Interviewer: An arginine on a loop marks one edge of this site on a bacterial 2-deoxystreptamine N-acetyl-D-glucosaminyltransferase, beside a helix of basic and hydrophobic residues.

The target is: MGSPLHTVHGVLSLDVGGLERLVLGLVRHGVQAGHRVSVVCVEAPGQLAAEAAGAAVVSLDKPPGRQQAFVARAAETLSRLRPDVVHTHQIGAAWYLGPAARSLGIPVVHTEHGNHFARLGSRLAALKARLVFRSAARSVDRFCCVSDEIAAAVTRWRTVPRGKVLVVPNGIPLDPGPGLPDPAAVRASLGIPADAPVVGTVGRLVEVKRQDLLIRAVARLRAGFPGVHLVLVGDGPERGRLEAVAREAGLADQTHFLGYHPRPEAVLGIMTAFALTSRSEGFPVSLLEAWRAGVPVASAAVGGIPAVVSDGVSGLLFPPGDDAAAAAALARLLGDPALAGRVGRAGRQTFEANYTLDRMAATYEELYREREAAPRAG

The starting minibinder is: MTIEEFLEEFEYMIESGASLDEKIEFMADQFDKFEDEDDFDEFVKEMMKYLIEKGFDDDFDEFIE

This is the structural model for those sequences.
Amino acid sequence: MGSPLHTVHGVLSLDVGGLERLVLGLVRHGVQAGHRVSVVCVEAPGQLAAEAAGAAVVSLDKPPGRQQAFVARAAETLSRLRPDVVHTHQIGAAWYLGPAARSLGIPVVHTEHGNHFARLGSRLAALKARLVFRSAARSVDRFCCVSDEIAAAVTRWRTVPRGKVLVVPNGIPLDPGPGLPDPAAVRASLGIPADAPVVGTVGRLVEVKRQDLLIRAVARLRAGFPGVHLVLVGDGPERGRLEAVAREAGLADQTHFLGYHPRPEAVLGIMTAFALTSRSEGFPVSLLEAWRAGVPVASAAVGGIPAVVSDGVSGLLFPPGDDAAAAAALARLLGDPALAGRVGRAGRQTFEANYTLDRMAATYEELYREREAAPRAG
Amino acid sequence: MTIEEFLEEFEYMIESGASLDEKIEFMADQFDKFEDEDDFDEFVKEMMKYLIEKGFDDDFDEFIE
């Protein structure tokens, strides 16, 4: 255990999302380890700012758009805070806090949570992305990627020097904490019969998550599982469209849009199977939450997921964009309790061995302390 | 490719009336051809400045926001 640090986590905001929940996990872990922890939000603080208990939250309140003057505002803030390290999340936070930290001699660790290069529509869009990422990376000492797929992308596009790049998988607490409701009570509150199969997902309701594909997969399941219910935990701009998809599929009475839930583990406890139908993912925190709950996972084989899920063992993988294949994977889990039990246990074991918050935080702490290790070169 | 070689050709393209598409293609083609990292970082800085001056920075906000 090294000496206490003052760490700054830089984000655009602490809005509701997986990345922000991951950052709050790191904040809480750092405070409990005896570090001083601050969060600097480049934009407004966001809905989750109140959950940064034990840490100072400072907002620069940057308005929309590129505002170069906010590098100086960031430098003023960092000069007052005097952190030992700045850990940025999201390239936009690195864009402002990176140069500010560099001007003060403060090391910068960056974590990239998504693959911004996975789908770019033109050579101009690709050029712009490469220029932005390379510019921000100049101020970053270590460029961490949550998956091998992201690390390969930033290297392939020559946006981050290979010597700065490493992979640090996401981690969440081993224990979800006390006070979770009885699963039977949660089912009753939703009008879900005690023995009904439940397919669920956790995440923002946005186009890239393709919850529309999940709704269509569940509609196909009704032929073999007429009592199946679907629960969607999260909110977002796609909600109205997804409600319409559920109605058109004849699932309105069996689909539950629960909105943001501060404790999604409370809903995971009612699920027979957890599903991800995304077109793209970095390393979804919700996958880890399902694994921690022992819920068997069926997921599209996208992004970082194929590197961490062993198909047929710790989850069932299916081709992205294929609602029939998603339905087939889910049907296997709903129709074979022995398989579902084995997959759920294997997922739990994989989580416990590799993807805990303690392991992730220990790796980042090693990176935070790299300046304490003297260079060997003369 | 050095930054001096790149800027000589880029300036010639401007003077000779090359289209924006031709200049973008040249930037994209040269992106991986810099051997010196300081030259490459200067290339990145100058090309960002150029695209901002030409009003093509709206997608930059997507990555920074």
């Amino acid at each position: 255990m090294g000496s206490p640090l003052h760490t700054v986590h830089g984000v655009l905001s602490l809005d509701v999302g997986g990345l922000e929940r991951l950052v709050l996990g790191l904040v809480r872990h750092g405070v409990q380890a005896g570090h001083r922890v601050s969060v600097v939000c480049v934009e407004a603080p966001g809905q989750l700012a109140a959950e940064a208990a034990g840490a100072a939250v400072v907002s620069l309140d940057k308005p929309p758009g590129r505002q170069q003057a906010f590098v100086a505002r960031a430098a003023e803030t960092l000069s007052r805070l005097r952190p030992d390290v700045v850990h940025t999340h999201q390239i936009g936070a690195a864009w402002y806090l990176g140069p500010a930290a560099r001007s003060l001699g403060i090391p910068v660790v960056h974590t990239e949570h998504g693959n911004h290069f996975a789908r770019l529509g033109s050579r101009l869009a690709a050029l712009k992305a490469r220029l932005v990422f390379r510019s921000a990376a100049r101020s970053v000492d270590r460029f961490c990627c949550v998956s091998d797929e992201i690390a390969a992308a930033v290297t392939r596009w020559r946006t981050v020097p290979r010597g700065k790049v490493l992979v640090v998988p996401n981690g969440i607490p081993l224990d979800p904490g006390p006070g979770l409701p009885d699963p039977a009570a949660v089912r009753a509150s939703l009008g879900i019969p005690a023995d009904a199969p439940v397919v669920g997902t956790v995440g923002r309701l946005v186009e890239v998550k393709r919850q529309d594909l999940l709704i269509r997969a569940v509609a196909r399941l009704r032929a073999g599982f007429p009592g199946v219910h679907l629960v969607l935990v999260g909110d977002g701009p796609e909600r109205g469209r997804l409600e319409a998809v559920a109605r058109e599929a004849g699932l309105a009475d069996q689909t539950h849009f629960l909105g943001y839930h501060p404790r999604p583990e409370a809903v995971l406890g009612i699920m027979t199977a957890f599903a991800l139908t995304s077109r793209s993912e970095g390393f979804p925190v919700s996958l880890l939450e399902a694994w921690r709950a022992g819920v068997p996972v069926a997921s599209a084989a996208v992004g970082g997921i194929p590197a961490v899920v062993s198909d047929g063992v710790s989850g069932l993988l299916f081709p992205p964009g294929d609602d029939a294949a998603a339905a087939a994977a889910l049907a296997r889990l709903l129709g074979d309790p022995a398989l579902a039990g084995r997959v759920g246990r294997a997922g739990r074991q994989t989580f416990e061995a590799n993807y805990t918050l303690d392991r992730m935080a220990a790796t980042y702490e090693e990176l935070y302390r790299e300046r304490e290790a003297a260079p060997r070169a003369g | 490719m050095t930054i001096e070689e790149f800027l000589e050709e880029f300036e010639y393209m401007i003077e000779s009336g090359a289209s924006l598409d031709e200049k973008i293609e040249f930037m994209a083609d040269q992106f991986d051809k810099f051997e010196d990292e300081d030259d490459f970082d200067e290339f990145v800085k100058e090309m960002m400045k150029y695209l901002i001056e030409k009003g093509f920075d709206d997608d930059f906000d997507e990555f920074i926001e």

What kind of evidence do we have?

Designer: Every structure and outcome is computed, with nothing measured experimentally. Each step alters the template, meaning the best design so far.

Interviewer: What does I52V+D59Y do?

Designer: It is predicted to be harmless. In binder helix 4, Y59 trades a salt bridge with target K128 for packing against K128 and A125, while the shorter V52 only grazes target R66. The template stays.

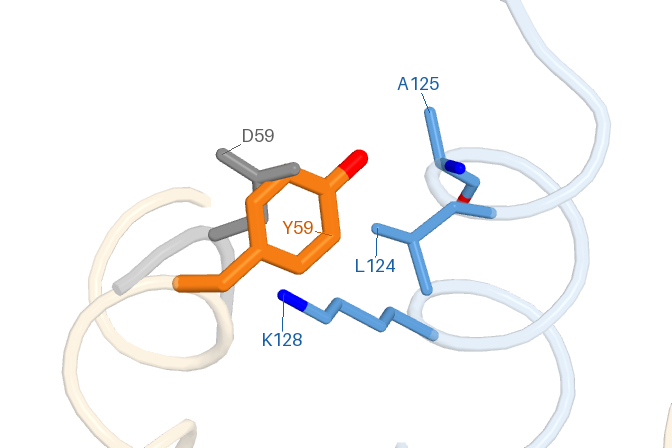
D59Y near target L124, A125 and K128, with the old side chain gray, the new orange and the target blue. Dashes in these pictures mark polar contacts in a single prediction; the discussion ignores those that don't recur across predictions.

Interviewer: And F31Y+F40D+D61E?

Designer: That ranks worse and is dropped. In binder helix 3, D40 pairs with target R134 but gives up the ring's packing against R134 and R158. Y31 loses target L127, and E61 loses a hydrogen bond to target R66's backbone. Any of these could contribute.

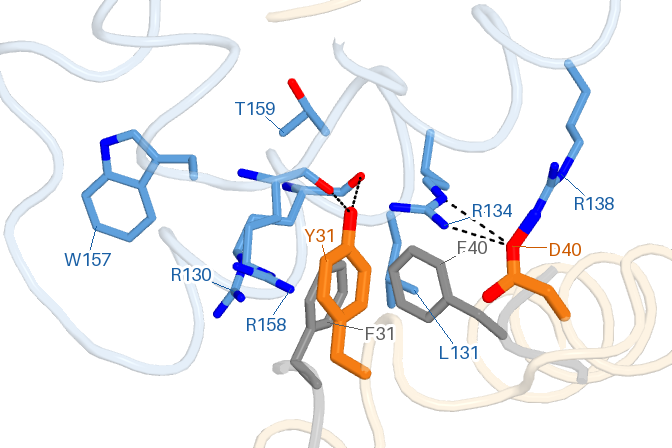
F31Y+F40D near target R130, L131, R134 and R158.

Interviewer: What about D29A+D41E+I64V?

Designer: A large predicted loss, with no reliable placement of the binder. In the template, D29 pairs with target R123, D41 with target R134 and R138, and I64 rests against target R66, W95 and Y96. The responsible substitution is unclear.

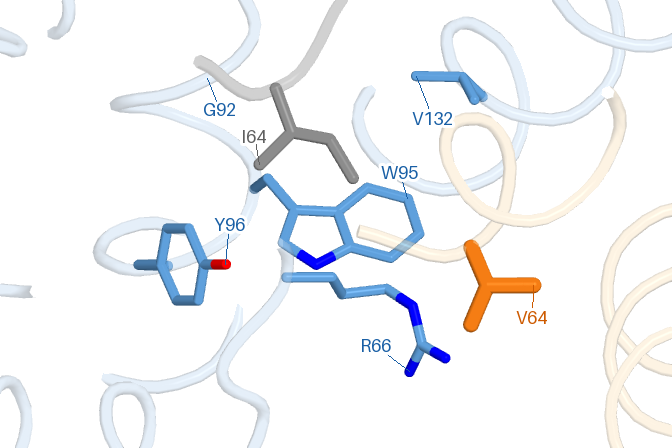
I64V overlaid on the template's pose, near target R66, W95 and Y96.

Interviewer: How does E25D+F34V fare?

Designer: The modelled interface improves, making this the template. The shorter D25 keeps the salt bridge to target R123, and loop residue V34 keeps the backbone hydrogen bond to target R158. Binder D32 gains a backbone bond to R158 and binder F60 reaches target W95, but other contacts disappear, so the cause is uncertain.

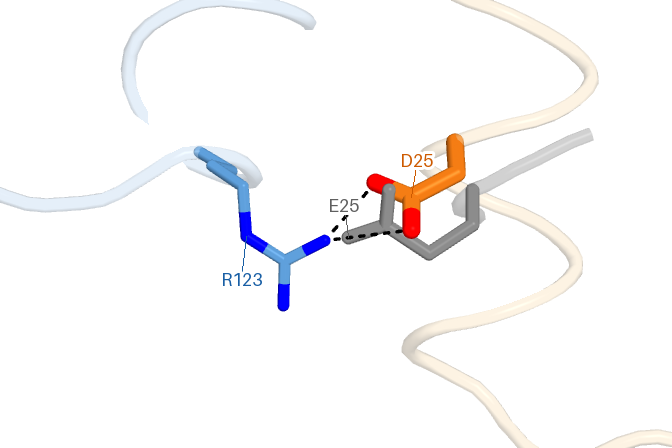
E25D beside target R123.

Interviewer: What comes of I24V+A28N+F31I+F56L?

Designer: A predicted gain, and all four carry forward. In binder helix 2, where alanine hardly reached the target, N28 hydrogen-bonds to target R130 and the R123 backbone. V24 adds target L127, while I31 and L56 shed some packing but keep their backbone bonds. Asparagine's polar amide plausibly helps, though it isn't isolated.

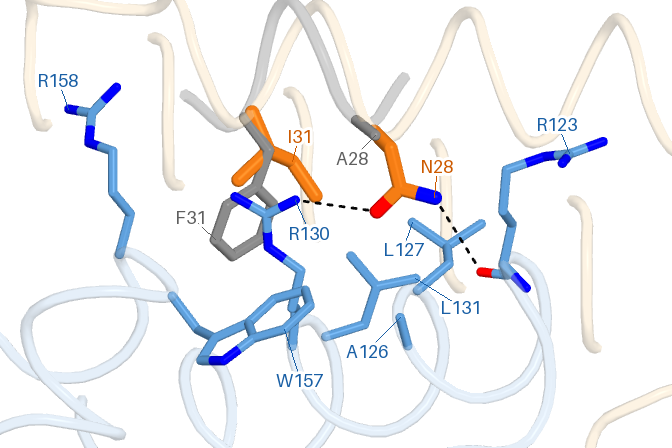
A28N+F31I near target R123, L127, R130 and R158.

Interviewer: And V24M+N28K+D57E+D58E?

Designer: This is far less likely to bind, by the model, and its position is unresolved. K28 would put positive charge near target R123 and R130, so repulsion is one possibility. Binder V24's packing and D57's salt bridge to target R66 might also suffer.

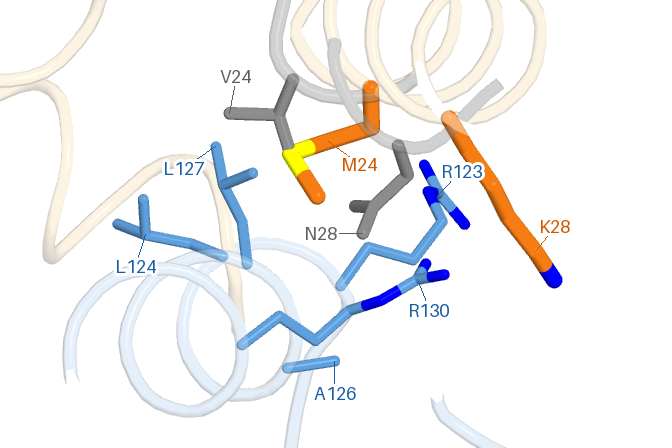
V24M+N28K overlaid on the template's pose, near target R123, L127 and R130.

Interviewer: What follows from V44D+D61E+F63K?

Designer: The modelled interface deteriorates. The binder shifts, and K63 pairs with target D15 and E43 in place of phenylalanine's packing on L120, A125 and A129. D44 gains a salt bridge to target R134 as binder E37 and D41 lose theirs, and E61 leaves target G65. The new charges apparently don't compensate.

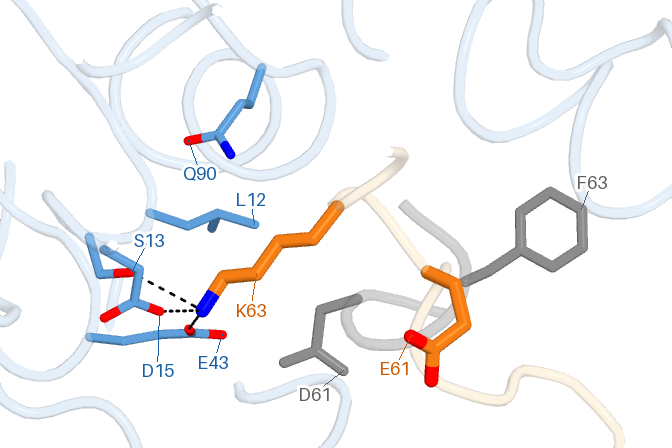
D61E+F63K near target S13, D15 and E43, with the old binder overlaid on the new pose.

Interviewer: How about D21Q+I31Q+V34T+L56W?

Designer: It ranks far worse, without a trustworthy pose. Binder I31 and V34 make backbone bonds to target R158, and L56 makes one to target K128. Added polarity or bulk might unsettle those segments, but that is conjecture.

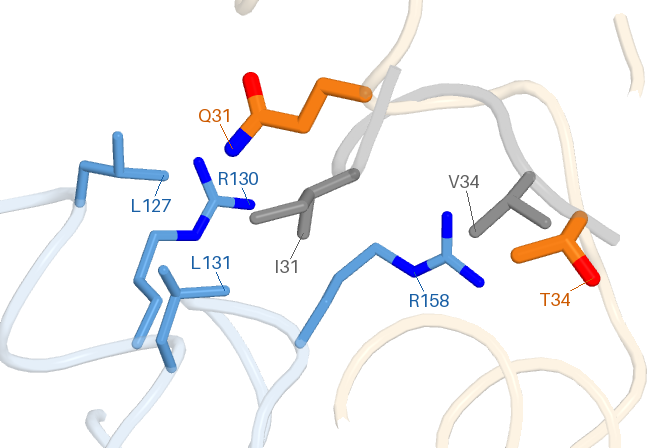
I31Q+V34T overlaid on the template's pose, near target R130 and R158.

Interviewer: And the step E37D+D41E+V44L+D61Y?

Designer: It is predicted to be very harmful, which the contacts explain poorly. Both helix 3 acids still pair with target arginines, L44 still meets target L131 and R134, and Y61 still touches target G65. The visible loss is binder I31's backbone bond to target R158.

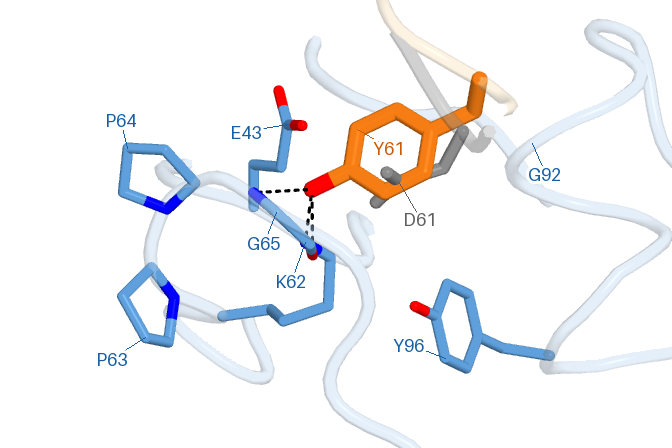
D61Y near target K62, P64, G65 and Y96.

Interviewer: What does N28F+K45Q+D61M+E65Q do?

Designer: It ranks about the same, so the template stays. F28 forfeits asparagine's hydrogen bonds, while M61 extends from target G65 to R66, W95 and Y96, and Q65 removes a negative charge near target E43. These effects may cancel.

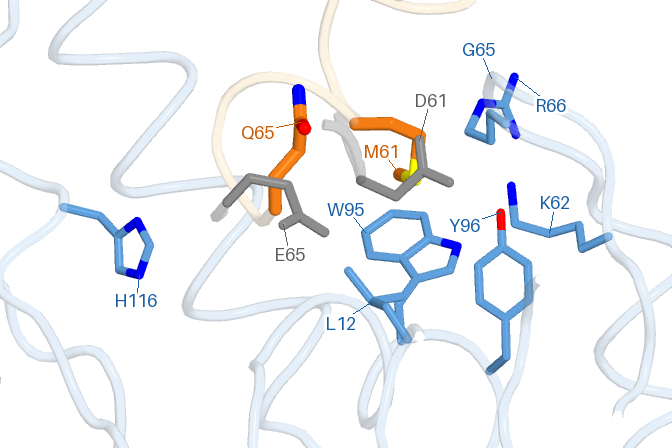
D61M+E65Q near target G65, R66, W95 and Y96.

Interviewer: And D32E+D58F+E62G?

Designer: A predicted loss. Binder loop position 58, previously free, now lies against target K128 and V132, and E32 keeps the salt bridge to target R130. However, the binder moves, costing N28's bond to R130 and I31's contacts with target R130 and R158, which may outweigh the added packing.

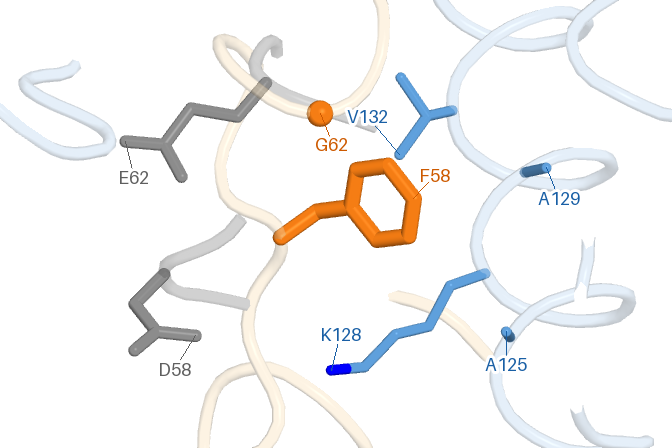
D58F+E62G near target K128 and V132, with the old binder overlaid on the new pose.

Interviewer: What about D21L+D58L+E62K?

Designer: The prediction is essentially unchanged, and the template stays. None of these positions holds the target firmly before or after, which probably explains why losing their acids is tolerated.

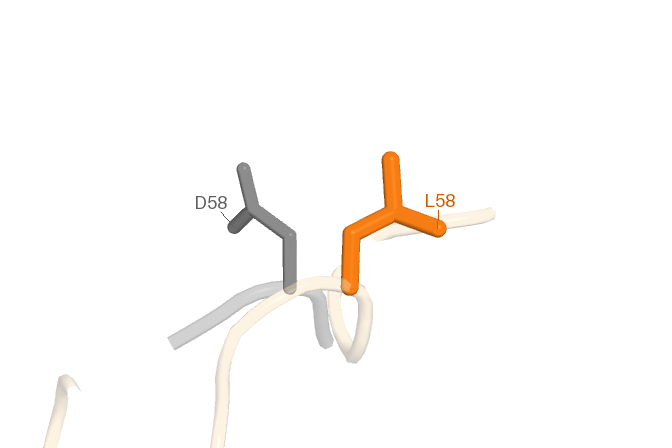
D58L, with no target residue close enough to draw.

Interviewer: How does V24R+M27F+N28M+E65D fare?

Designer: By the model, it is much less likely to bind, and no dependable pose emerges. Binder V24, M27 and N28 all lean on target L127 in the template. Larger replacements could crowd that patch, and R24 could repel target R123.

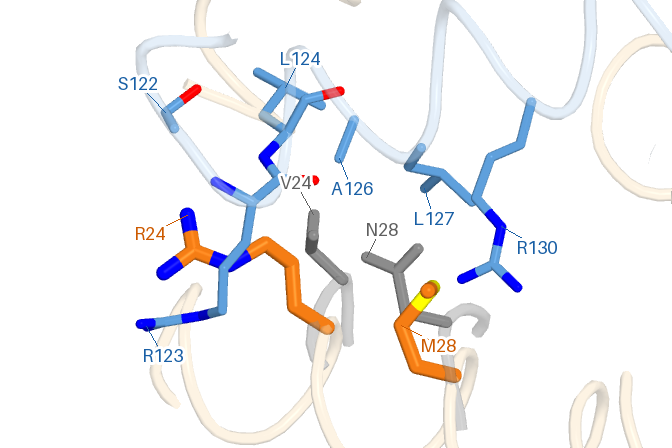
V24R+N28M overlaid on the template's pose, near target R123, L124 and L127.

Interviewer: And V34Y+I52T+D59T+F63I?

Designer: That is predicted to be harmful. T59 replaces the salt bridge to target K128 with a hydrogen bond, T52 nearly loses target R66, and I63 leaves target L120 and A125 for K128, V132 and F133. Lost charge pairing or aromatic bulk could be responsible.

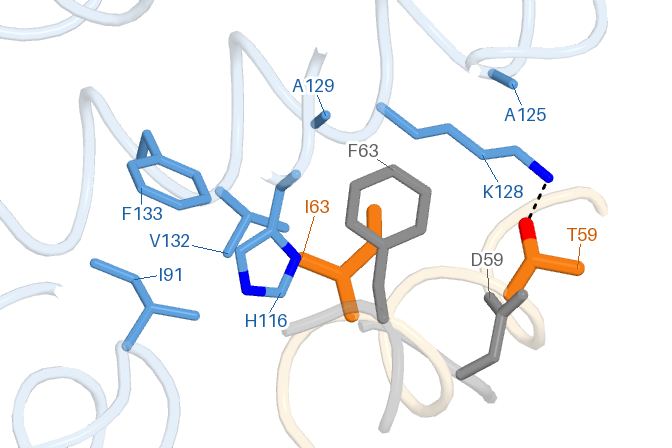
D59T+F63I near target K128, A129, V132 and F133.

Interviewer: What comes of Q30A+F40L+I64L?

Designer: It ranks better and becomes the template. Where I64 in the preceding template touched only target G92, L64 also meets R66, I91, W95 and V132. L40 preserves packing on target R134 and R158, and A30 makes no lasting contact. Leucine's shape may suit that largely hydrophobic pocket, though the three substitutions aren't separated.

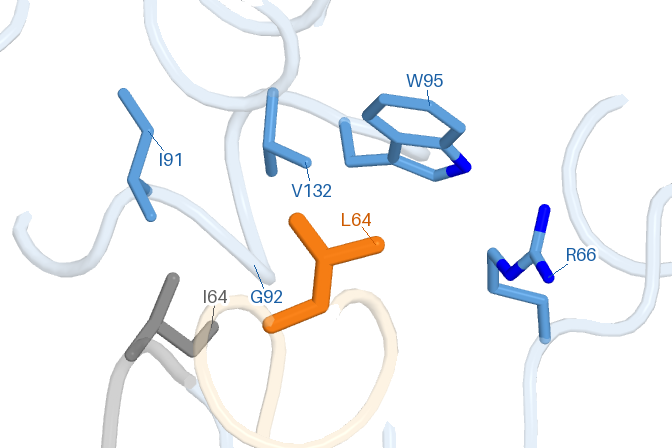
I64L near target R66, I91, G92, W95 and V132, with the old binder overlaid on the new pose.

Interviewer: Which design is best overall?

Designer: The one carrying I24V+E25D+A28N+Q30A+F31I+F34V+F40L+F56L+I64L, which ranks far better than the start and has a confidently predicted interface.

Its sequence is: MTIEEFLEEFEYMIESGASLDEKVDFMNDAIDKVEDEDDLDEFVKEMMKYLIEKGLDDDFDEFLE

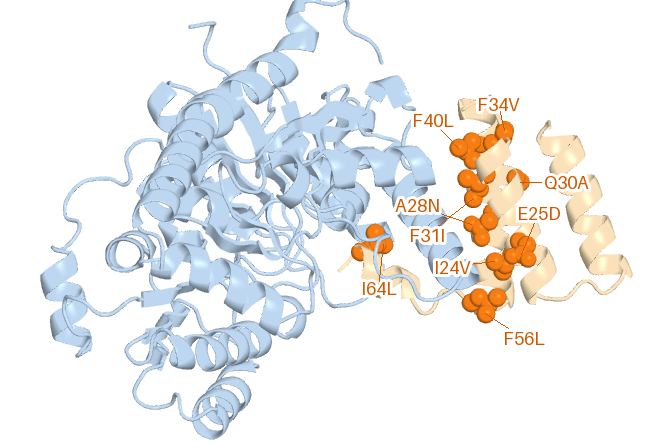
The final complex, with the target pale blue, the binder pale orange and side chains that differ from the start as orange spheres.

Interviewer: So what does this target want from a binder?

Designer: The predictions favor hydrophobic packing bordered by acids. Acids at binder positions 25, 32, 37, 41, 57, 59 and 61 pair with target R123, R130, R134, R158, R66 and K128. Nonpolar side chains at 24 and 27 cover target L127, those at 44, 47, 48 and 51 cover target L131, and binder F60, F63 and L64 gather around target V132. Binder N28 adds hydrogen bonds, though it appears replaceable, while the backbone at 31 and 34 and a hydrophobic side chain at 40 hold target R158.

They disfavor combinations that put positive charge at 24 or 28, or charge the packing positions 40, 44 and 63. Because the substitutions come in groups, these single-position preferences remain inferences.